# Mutations in an antibody Fv designed against an actinomycete glyoxalase

The target is a glyoxalase from Actinomycetes, possibly a single domain of it: MSTTRLRQITHSAATTFSSSTDLTGALIRAAIAHGEHEKRIGAEDPNWPHWYAAYMVAEQAGTELPV

The starting Fv has these heavy and light chains: VH: EVQLVESGGGLVQPGGSLRLSCAASGFTFSNYDMNWVRQAPGKGLEWVGEIESEFFSYTTHYAESVKGRFTISRDDSKNSLYLQMNSLKTEDTAVYYCARLRPPLFGPRGLYLKHAPWGQGTTVTVSS VL: DIVMTQTPLSLSVTPGQPASISCKSSQSVDLEGELDLLNWVLQKPGQSPQRLIYEASKRSSGVPDRFSGSGSGTDFTLKISRVEAEDVGVYYCMQVLSNPTFGQGTKLEIK

Modelled complex:
């Protein structure tokens, strides 16, 4: 018997990538920026997956980038 | 304090074996690829090999000059890197360094940017 | 393996004068066009190597601003705007895009 999951979706523009090359570039840019973030805070950030994702979404949307 | 300390160097005859150790402290050792680099007397730096982090399944890579004779291993629970050297030759005479050279591809890379530790080195002399 | 070629292999410099070291790689050391994985390392007499420059142009913590790195792709330069006595040693370029490889080293001396 399958289970039904209740899903809550924010109705904003989806973040999409035109190719694996495009996605790879975005990941590298997020990683570079996260390195600067860690230099600023003086410690490793275990929340890097969320931080990367937020950076990539903001970059594509043209909104303020995480720092 | 981020630190790497090598040990296990000494005098050994050609054809002999020796095991080097490197103790790491002050960083999350398991997140990083680790390298051995050597320097023969009066010569430049030569990369020996690398063992990748657990994320990359501890894959090893070796310089052609040592392939088949040297084995790199690590014990993340002890923050330790090892180099097993077999079938030693006189041209293996060098100071051996452990070093963190390659930035992590994923995850926290900021520690690489802040620190790039090398150990003090341990001397291996292969002589009759 | 990526071959790293340094020139010159030896420099003798009057204190206060500039110095420049070239490093050329046999193939590009950039990661997807976004980052040059090229380091400069100094080994002072009797000491372990220490990183000066990472990602082609970024100074490591504690490195004086008289050191600067530049270049991209296959051609890189380390400059010292005013050489001081403490700068004596051997300078290596090193790539970390693939299996790490070093240039031959440039020995800097004070004349």
């Amino acid at each position: 018997m399958s289970t039904t999951r209740l899903r809550q979706i924010t109705h904003s523009a989806a973040t999409t990538f035109s190719s694996s090359t495009d996605l790879t570039g975005a990941l590298i840019r997020a990683a570079i920026a996260h390195g600067e973030h860690e230099k600023r805070i003086g410690a490793e950030d275990p929340n890097w997956p969320h931080w990367y994702a937020a950076y990539m979404v903001a970059e594509q949307a043209g909104t303020e980038l995480p720092v | 304090e981020v630190q790497l300390v090598e040990s296990g160097g000494g005098l050994v005859q050609p054809g002999g074996s020796l095991r080097l150790s490197c103790a790491a402290s002050g960083f999350t050792f398991s997140n990083y690829d680790m390298n051995w680099v050597r320097q023969a007397p009066g010569k430049g730096l030569e990369w020996v090999g690398e063992i990748e982090s657990e994320f990359f399944s501890y894959t090893t890579h070796y310089a052609e000059s040592v392939k088949g004779r040297f084995t790199i291993s690590r014990d993340d629970s002890k923050n330790s890197l090892y180099l097993q050297m077999n079938s030693l030759k006189t041209e293996d005479t060098a100071v051996y360094y452990c070093a963190r050279l390659r930035p992590p591809l994923f995850g926290p890379r900021g520690l690489y940017l802040k620190h790039a530790p090398w150990g003090q080195g341990t001397t291996v002399t292969v002589s009759s | 393996d990526i071959v790293m070629t340094q020139t010159p292999l030896s420099l003798s410099v009057t204190p206060g004068q500039p110095a420049s070291i070239s490093c050329k790689s046999s193939q590009s050391v950039d990661l997807e066009g976004e980052l040059d994985l090229l380091n400069w390392v100094l080994q002072k007499p009797g000491q372990s190597p220490q990183r000066l420059i990472y990602e082609a142009s970024k100074r490591s913590s504690g490195v004086p601003d008289r050191f600067s790195g530049s270049g991209s792709g296959t051609d890189f330069t380390l400059k010292i705007s005013r050489v001081e006595a403490e700068d004596v040693g051997v300078y290596y370029c090193m790539q970390v895009l693939s299996n790490p490889t070093f240039g031959q080293g440039t020995k800097l001396e004070i004349k």

The site comprises a helical stretch of the target from Gly25 to Lys39, a loop from Gly42 to Pro46, and the helical residues Trp48 and Tyr52. Binder residues are marked heavy or light and numbered sequentially along each chain, not by an antibody scheme. Every structure and every verdict on binding comes from prediction, not measurement.

## Step 1: heavy glycine 110 to tyrosine

Heavy Gly110 lies in CDR-H3, the third heavy-chain binding loop. Its contacts are unknown because the starting Fv cannot be placed reliably on the target. With tyrosine, the design is predicted to bind more tightly and becomes the best design so far.

Heavy Tyr110 hydrogen-bonds through its backbone to target Glu38 and lies against Glu38, Lys39, Gly42, Ala43 and Glu44. The ring probably supplies a broad surface, which glycine lacks, where the target's helix runs into its loop.

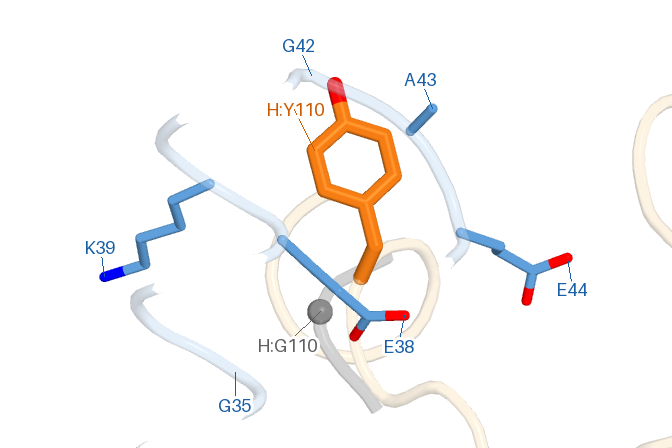
Heavy glycine 110 to tyrosine near target Glu38, Lys39 and Glu44, with the old residue gray, the new orange and the target blue. Dashes in these pictures mark polar contacts in a single prediction; the description keeps to bonds found in a majority of the models.

## Step 2: heavy arginine 109 to glutamate, light tyrosine 54 to leucine

Heavy Arg109 in CDR-H3 touches target Ala31 and makes a backbone hydrogen bond to Glu38, while light Tyr54 in the framework grazes target Lys39. The double mutant ranks worse and is dropped. It has no dependable placement. A negative charge near target Glu38 may be unfavorable, but either mutation could be responsible.

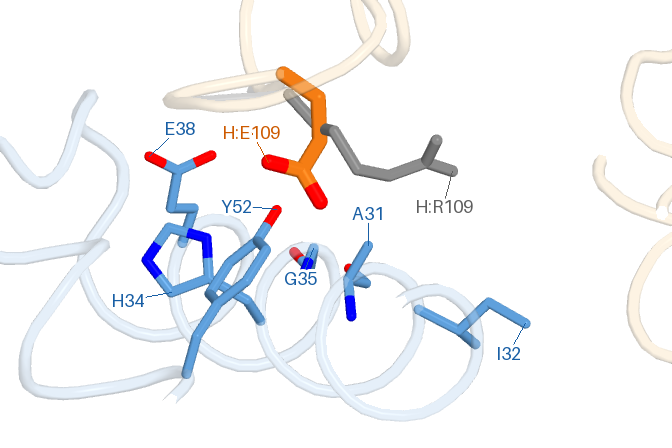
Heavy arginine 109 to glutamate, with target Ala31, Gly35 and Glu38.

## Step 3: heavy leucine 105 to glutamine

The backbone of heavy Leu105, in CDR-H3, hydrogen-bonds to target Tyr52. Glutamine leaves the ranking essentially unchanged and is not kept. It holds no consistent contact, and heavy Tyr32 loses its hydrogen bond to target Glu44, suggesting that neither bond is decisive.

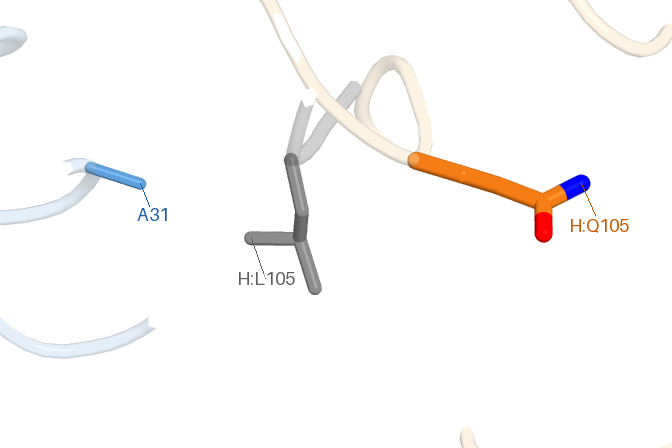
Heavy leucine 105 to glutamine, beside target Ala31.

## Step 4: heavy tyrosine 110 to glutamine, light glutamate 34 to aspartate

Heavy Tyr110 covers the target's helix-loop junction. Light Glu34, in CDR-L1, rests against target Ile28 and forms a salt bridge with Arg29. Predicted binding is far weaker, and both mutations are discarded. The Fv no longer settles convincingly on the target, plausibly because the ring is gone, although the shorter acid may contribute.

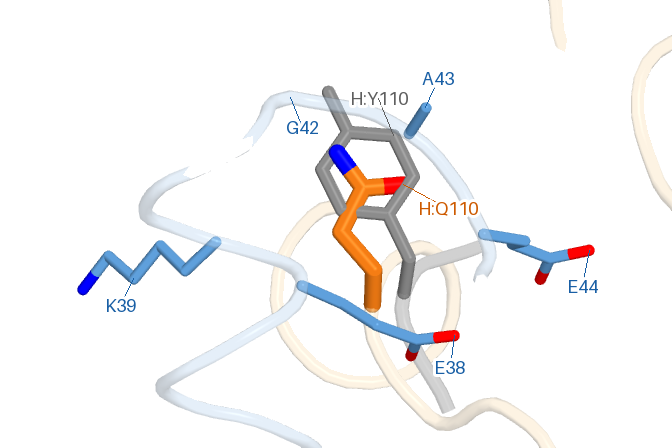
Heavy tyrosine 110 to glutamine, with target Glu38, Lys39 and Glu44.

## Step 5: heavy tyrosine 110 to histidine, light glutamate 32 to tyrosine

Heavy Tyr110 includes target Lys39 among its contacts, and light Glu32 in CDR-L1 touches target Thr24 and Ile28. This variant ranks worse than the best design so far. Heavy His110 keeps the other junction contacts but misses Lys39. Light Tyr32 adds target Thr21, while heavy Tyr32 loses its bond to target Glu44. The smaller histidine ring may cover the junction less well, though its effect is not isolated.

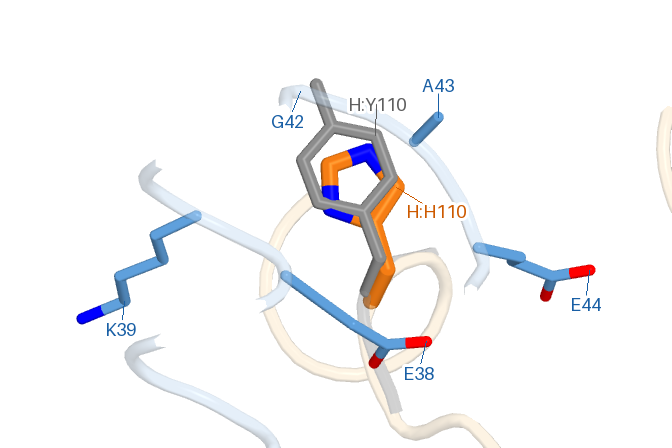
Heavy tyrosine 110 to histidine, with target Glu38, Lys39 and Gly42.

## Step 6: heavy leucine 105 to phenylalanine

Heavy Leu105 engages target Tyr52 through its backbone. Phenylalanine ranks about level, so leucine stays. The new residue lacks that bond and only brushes target Ala31. As with glutamine, the side chain here seems to matter little.

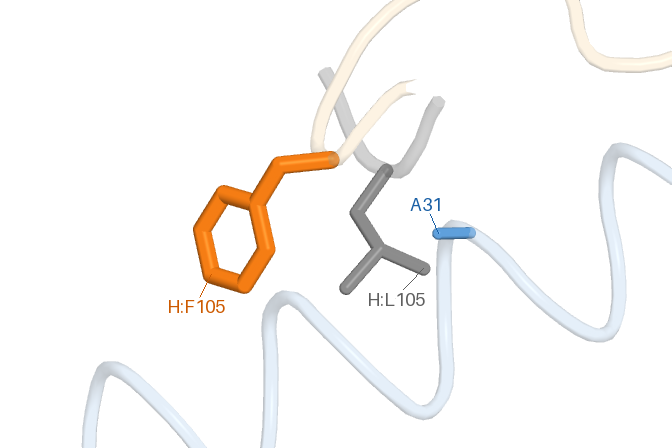
Heavy leucine 105 to phenylalanine, beside target Ala31.

## Step 7: heavy tyrosine 32 to arginine, heavy leucine 111 to phenylalanine, light glutamate 34 to aspartate

Heavy Tyr32 in CDR-H1 hydrogen-bonds to target Glu44, which heavy Leu111 in CDR-H3 also touches. Light Glu34 meets target Ile28 and Arg29. The combination is predicted to bind more weakly and is set aside.

Heavy Arg32 finds no lasting partner, despite a charge opposite to that of target Glu44, and heavy Phe111 retains the leucine's contact. Light Asp34 keeps the salt bridge but loses the packing, as might be expected of a shorter side chain. The losses at heavy 32 or light 34 could explain the result.

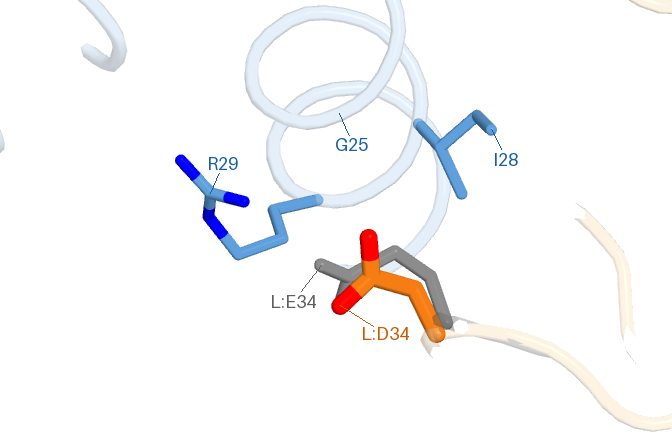
Light glutamate 34 to aspartate, with target Gly25, Ile28 and Arg29.

## Step 8: heavy glycine 107 to tyrosine, heavy tyrosine 110 to alanine

Heavy Gly107 in CDR-H3 makes a backbone hydrogen bond to target Tyr52, and heavy Tyr110 spans the junction. The pair ranks far worse and is not carried forward. No reliable complex emerges. Alanine cannot replace the ring's surface, and a bulky residue in place of glycine may also distort CDR-H3.

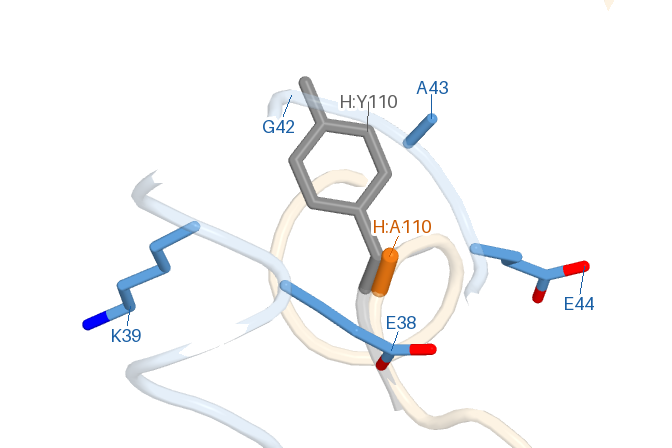
Heavy tyrosine 110 to alanine, with target Glu38, Lys39 and Ala43.

## Step 9: heavy phenylalanine 106 to tyrosine

Heavy Phe106 in CDR-H3 sits against the hydrophobic target residues Leu27 and Trp48. Adding a hydroxyl makes little difference to predicted binding, and phenylalanine remains. Heavy Tyr106 contacts target Tyr52 instead, and heavy Arg109 leaves target Ala31. The new packing may roughly offset what is lost.

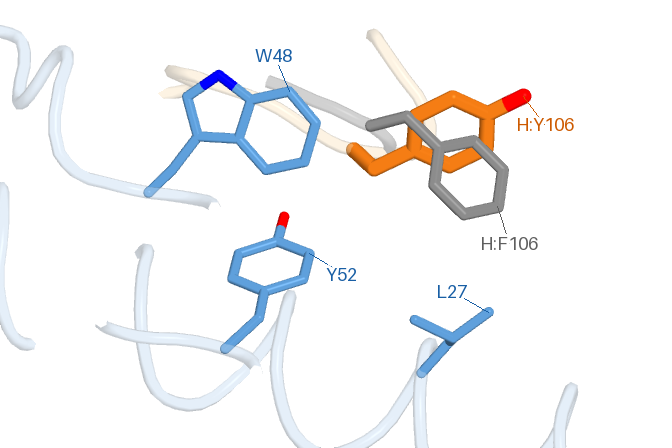
Heavy phenylalanine 106 to tyrosine, among target Leu27, Trp48 and Tyr52.

## Step 10: heavy tyrosine 32 to alanine, heavy proline 108 to alanine

Heavy Tyr32 bonds to target Glu44, and heavy Pro108 in CDR-H3 touches target Glu44 and Trp48. The ranking holds steady, and neither alanine is adopted. Heavy Ala32 has no regular contact, heavy Ala108 retains only Glu44, and heavy Arg109 parts from target Ala31. The missing interactions appear dispensable here.

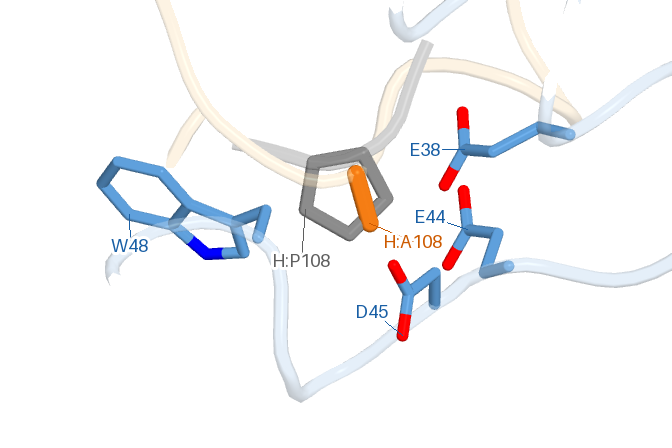
Heavy proline 108 to alanine, with target Glu44, Asp45 and Trp48.

## Step 11: heavy phenylalanine 55 to alanine, heavy leucine 113 to tryptophan

Heavy Phe55 in CDR-H2 has no persistent target contact, while heavy Leu113 in CDR-H3 touches target Gly35 and Lys39. The mutant ranks better and becomes the best design so far, carrying both mutations alongside heavy Tyr110.

Heavy Ala55 is likewise unengaged, and heavy Trp113 touches only target Lys39, so the local contacts do not explain the gain. Heavy Phe106 now also reaches target Ala31 and Tyr52, which may reflect a better-seated CDR-H3. Neither mutation can be credited alone.

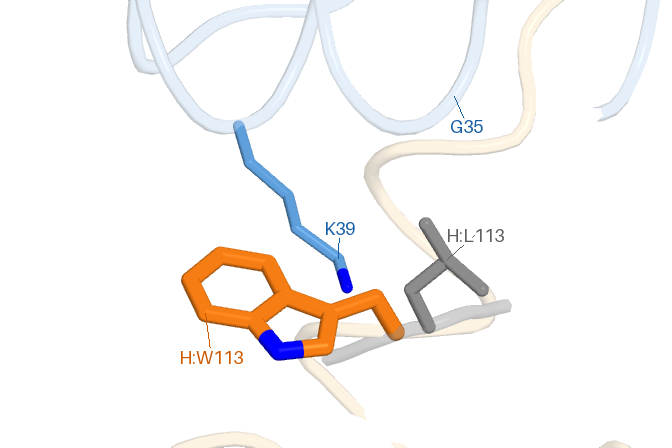
Heavy leucine 113 to tryptophan, beside target Gly35 and Lys39.

## Step 12: heavy phenylalanine 106 to leucine, light leucine 35 to lysine

Heavy Phe106 now contacts target Leu27, Ile28, Ala31, Trp48 and Tyr52, and light Leu35 in CDR-L1 lies on target Ile32. Weaker binding is predicted, and the pair is dropped.

Heavy Leu106 keeps only target Leu27 and Trp48, and light Lys35 has no stable partner. Heavy Leu105 picks up target Leu27 and Ile28, light Glu32 shifts from target Thr24 to Gly25, and light Glu34 loses its packing. Both a smaller side chain and an added charge plausibly suit this hydrophobic face less well.

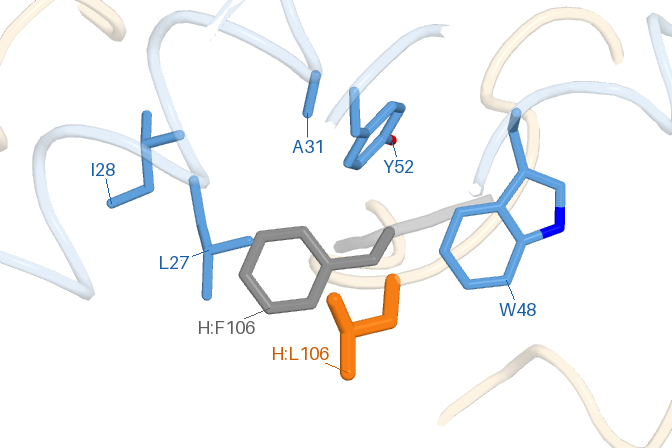
Heavy phenylalanine 106 to leucine, among target Leu27, Ala31, Trp48 and Tyr52.

## Step 13: heavy arginine 109 to glutamate, heavy tryptophan 113 to valine

Heavy Arg109 bonds through its backbone to target Glu38, and heavy Trp113 leans on target Lys39. The result ranks far worse and is discarded.

Both contacts survive, heavy Glu109 adds target Gly35, and light Lys58 gains a salt bridge to target Glu36. Heavy Tyr110, however, loses a hydrogen bond to the backbone of target Gly42. These changes hardly account for so large a fall. Repulsion from target Glu38 would fit step 2 as well, but valine's smaller surface may also matter.

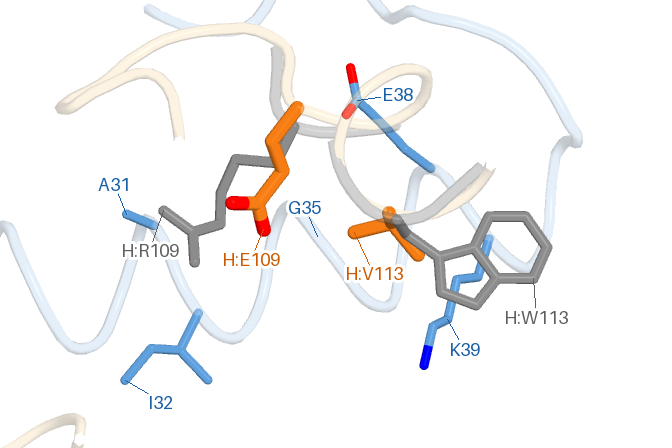
Heavy arginine 109 to glutamate and tryptophan 113 to valine, with target Gly35, Glu38 and Lys39.

## Step 14: heavy serine 53 to threonine

Heavy Ser53 in CDR-H2 makes no sustained contact with the target. Predicted binding is much the same with threonine, which is not kept. It too stays clear of the target, probably leaving its extra methyl group with nothing to contribute.

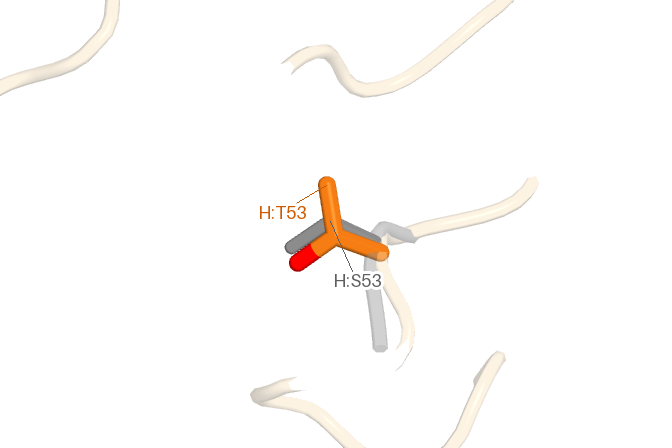
Heavy serine 53 to threonine, with no target residue near enough to draw.

## Step 15: heavy tyrosine 110 to serine

Heavy Tyr110 covers the junction and hydrogen-bonds to target Glu38 and the backbone of Gly42. With serine the design is predicted to bind far more weakly, so tyrosine stays.

Heavy Ser110 keeps the backbone bond to target Glu38 and adds a hydrogen bond to Glu44, but its packing shrinks to Glu44 alone and the Gly42 bond disappears. Light Tyr54 also loses a hydrogen bond to target Lys39. This single mutation suggests that a hydroxyl cannot stand in for the ring's coverage.

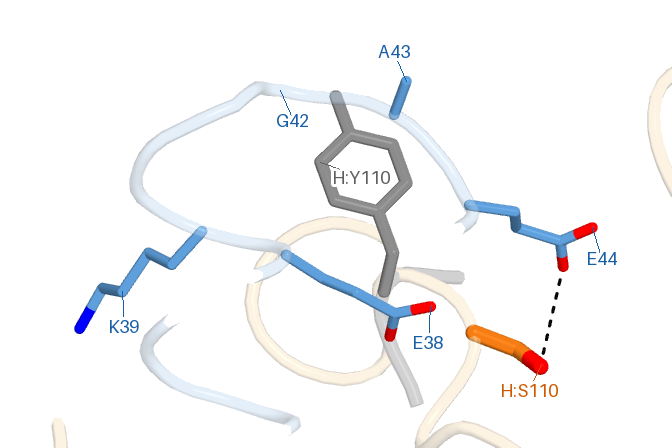
Heavy tyrosine 110 to serine, with target Glu38, Gly42 and Glu44.

## Step 16: light glutamate 32 to glutamine

Light Glu32 rests on target Thr24 and Ile28. Its neutral counterpart ranks about equally and is not adopted. Light Gln32 keeps target Thr24, gives up Ile28 and hydrogen-bonds to the backbone of Thr21. The charge seems unnecessary in this design.

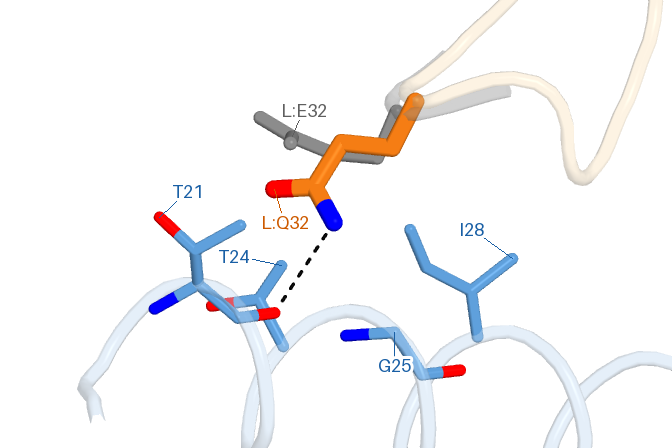
Light glutamate 32 to glutamine, with target Thr21, Thr24 and Ile28.

## Step 17: heavy alanine 55 to phenylalanine, heavy tyrosine 110 to tryptophan, heavy tryptophan 113 to phenylalanine

Heavy Ala55 has no regular partner, heavy Tyr110 occupies the junction, and heavy Trp113 touches target Lys39. The triple mutant is predicted to bind more tightly, and all three mutations are kept.

The restored heavy Phe55 now meets target Trp48. Heavy Trp110 preserves the junction packing and the backbone bond to target Glu38, without the Gly42 bond, and heavy Phe113 touches target Gly35 and Lys39. Heavy Pro108 gains target Asp45, and light Glu55 in CDR-L2 forms a salt bridge with target Lys39 while approaching the like-charged Glu36. Heavy Phe106 loses target Ala31, heavy Gly107 its bond to target Tyr52, and light Glu32 its contact with target Thr24. The three rings may fit better together, but their contributions cannot be separated.

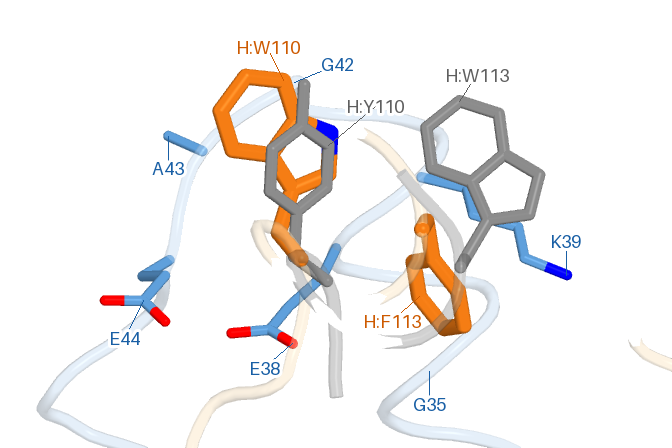
Heavy tyrosine 110 to tryptophan and tryptophan 113 to phenylalanine, with target Gly35, Glu38, Lys39 and Glu44.

## Net mutations: heavy glycine 110 to tryptophan, heavy leucine 113 to phenylalanine

The best design overall comes from step 17: VH: EVQLVESGGGLVQPGGSLRLSCAASGFTFSNYDMNWVRQAPGKGLEWVGEIESEFFSYTTHYAESVKGRFTISRDDSKNSLYLQMNSLKTEDTAVYYCARLRPPLFGPRWLYFKHAPWGQGTTVTVSS VL: DIVMTQTPLSLSVTPGQPASISCKSSQSVDLEGELDLLNWVLQKPGQSPQRLIYEASKRSSGVPDRFSGSGSGTDFTLKISRVEAEDVGVYYCMQVLSNPTFGQGTKLEIK

It ranks far better than the start, although confidence in its predicted interface is only moderate.

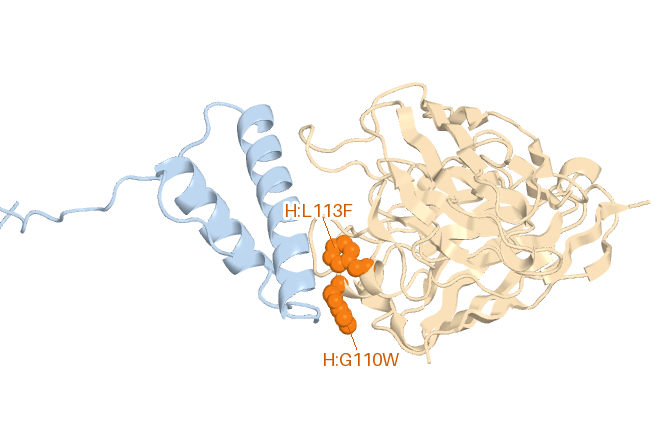
The final complex, with the target pale blue, the binder pale orange and side chains that differ from the start as orange spheres.

## What the target wants from a binder

The predictions favor an interface carried by CDR-H3. The clearest preference is for a large aromatic residue at heavy 110, tyrosine or tryptophan, covering target Glu38, Lys39 and Gly42 to Glu44. With less certainty, they favor an aromatic at heavy 106 against target Leu27, Trp48 and Tyr52, a bulky hydrophobic residue at heavy 113 against target Lys39, and arginine at heavy 109.

In the final model, heavy Phe55 adds packing against target Trp48, and light Leu31 and Leu35 cover target Ile28 and Ile32. Light Glu32 and Glu55 supply acidic partners for target Arg29 and Lys39, respectively.

The predictions argue most strongly against small or non-aromatic residues at heavy 110. Histidine there, glutamate at heavy 109, leucine at heavy 106, valine at heavy 113, aspartate at light 34 and lysine at light 35 also warrant caution, though each appears only alongside other mutations. Heavy 53, 105 and 108 tolerate the substitutions tried, with no predicted gain.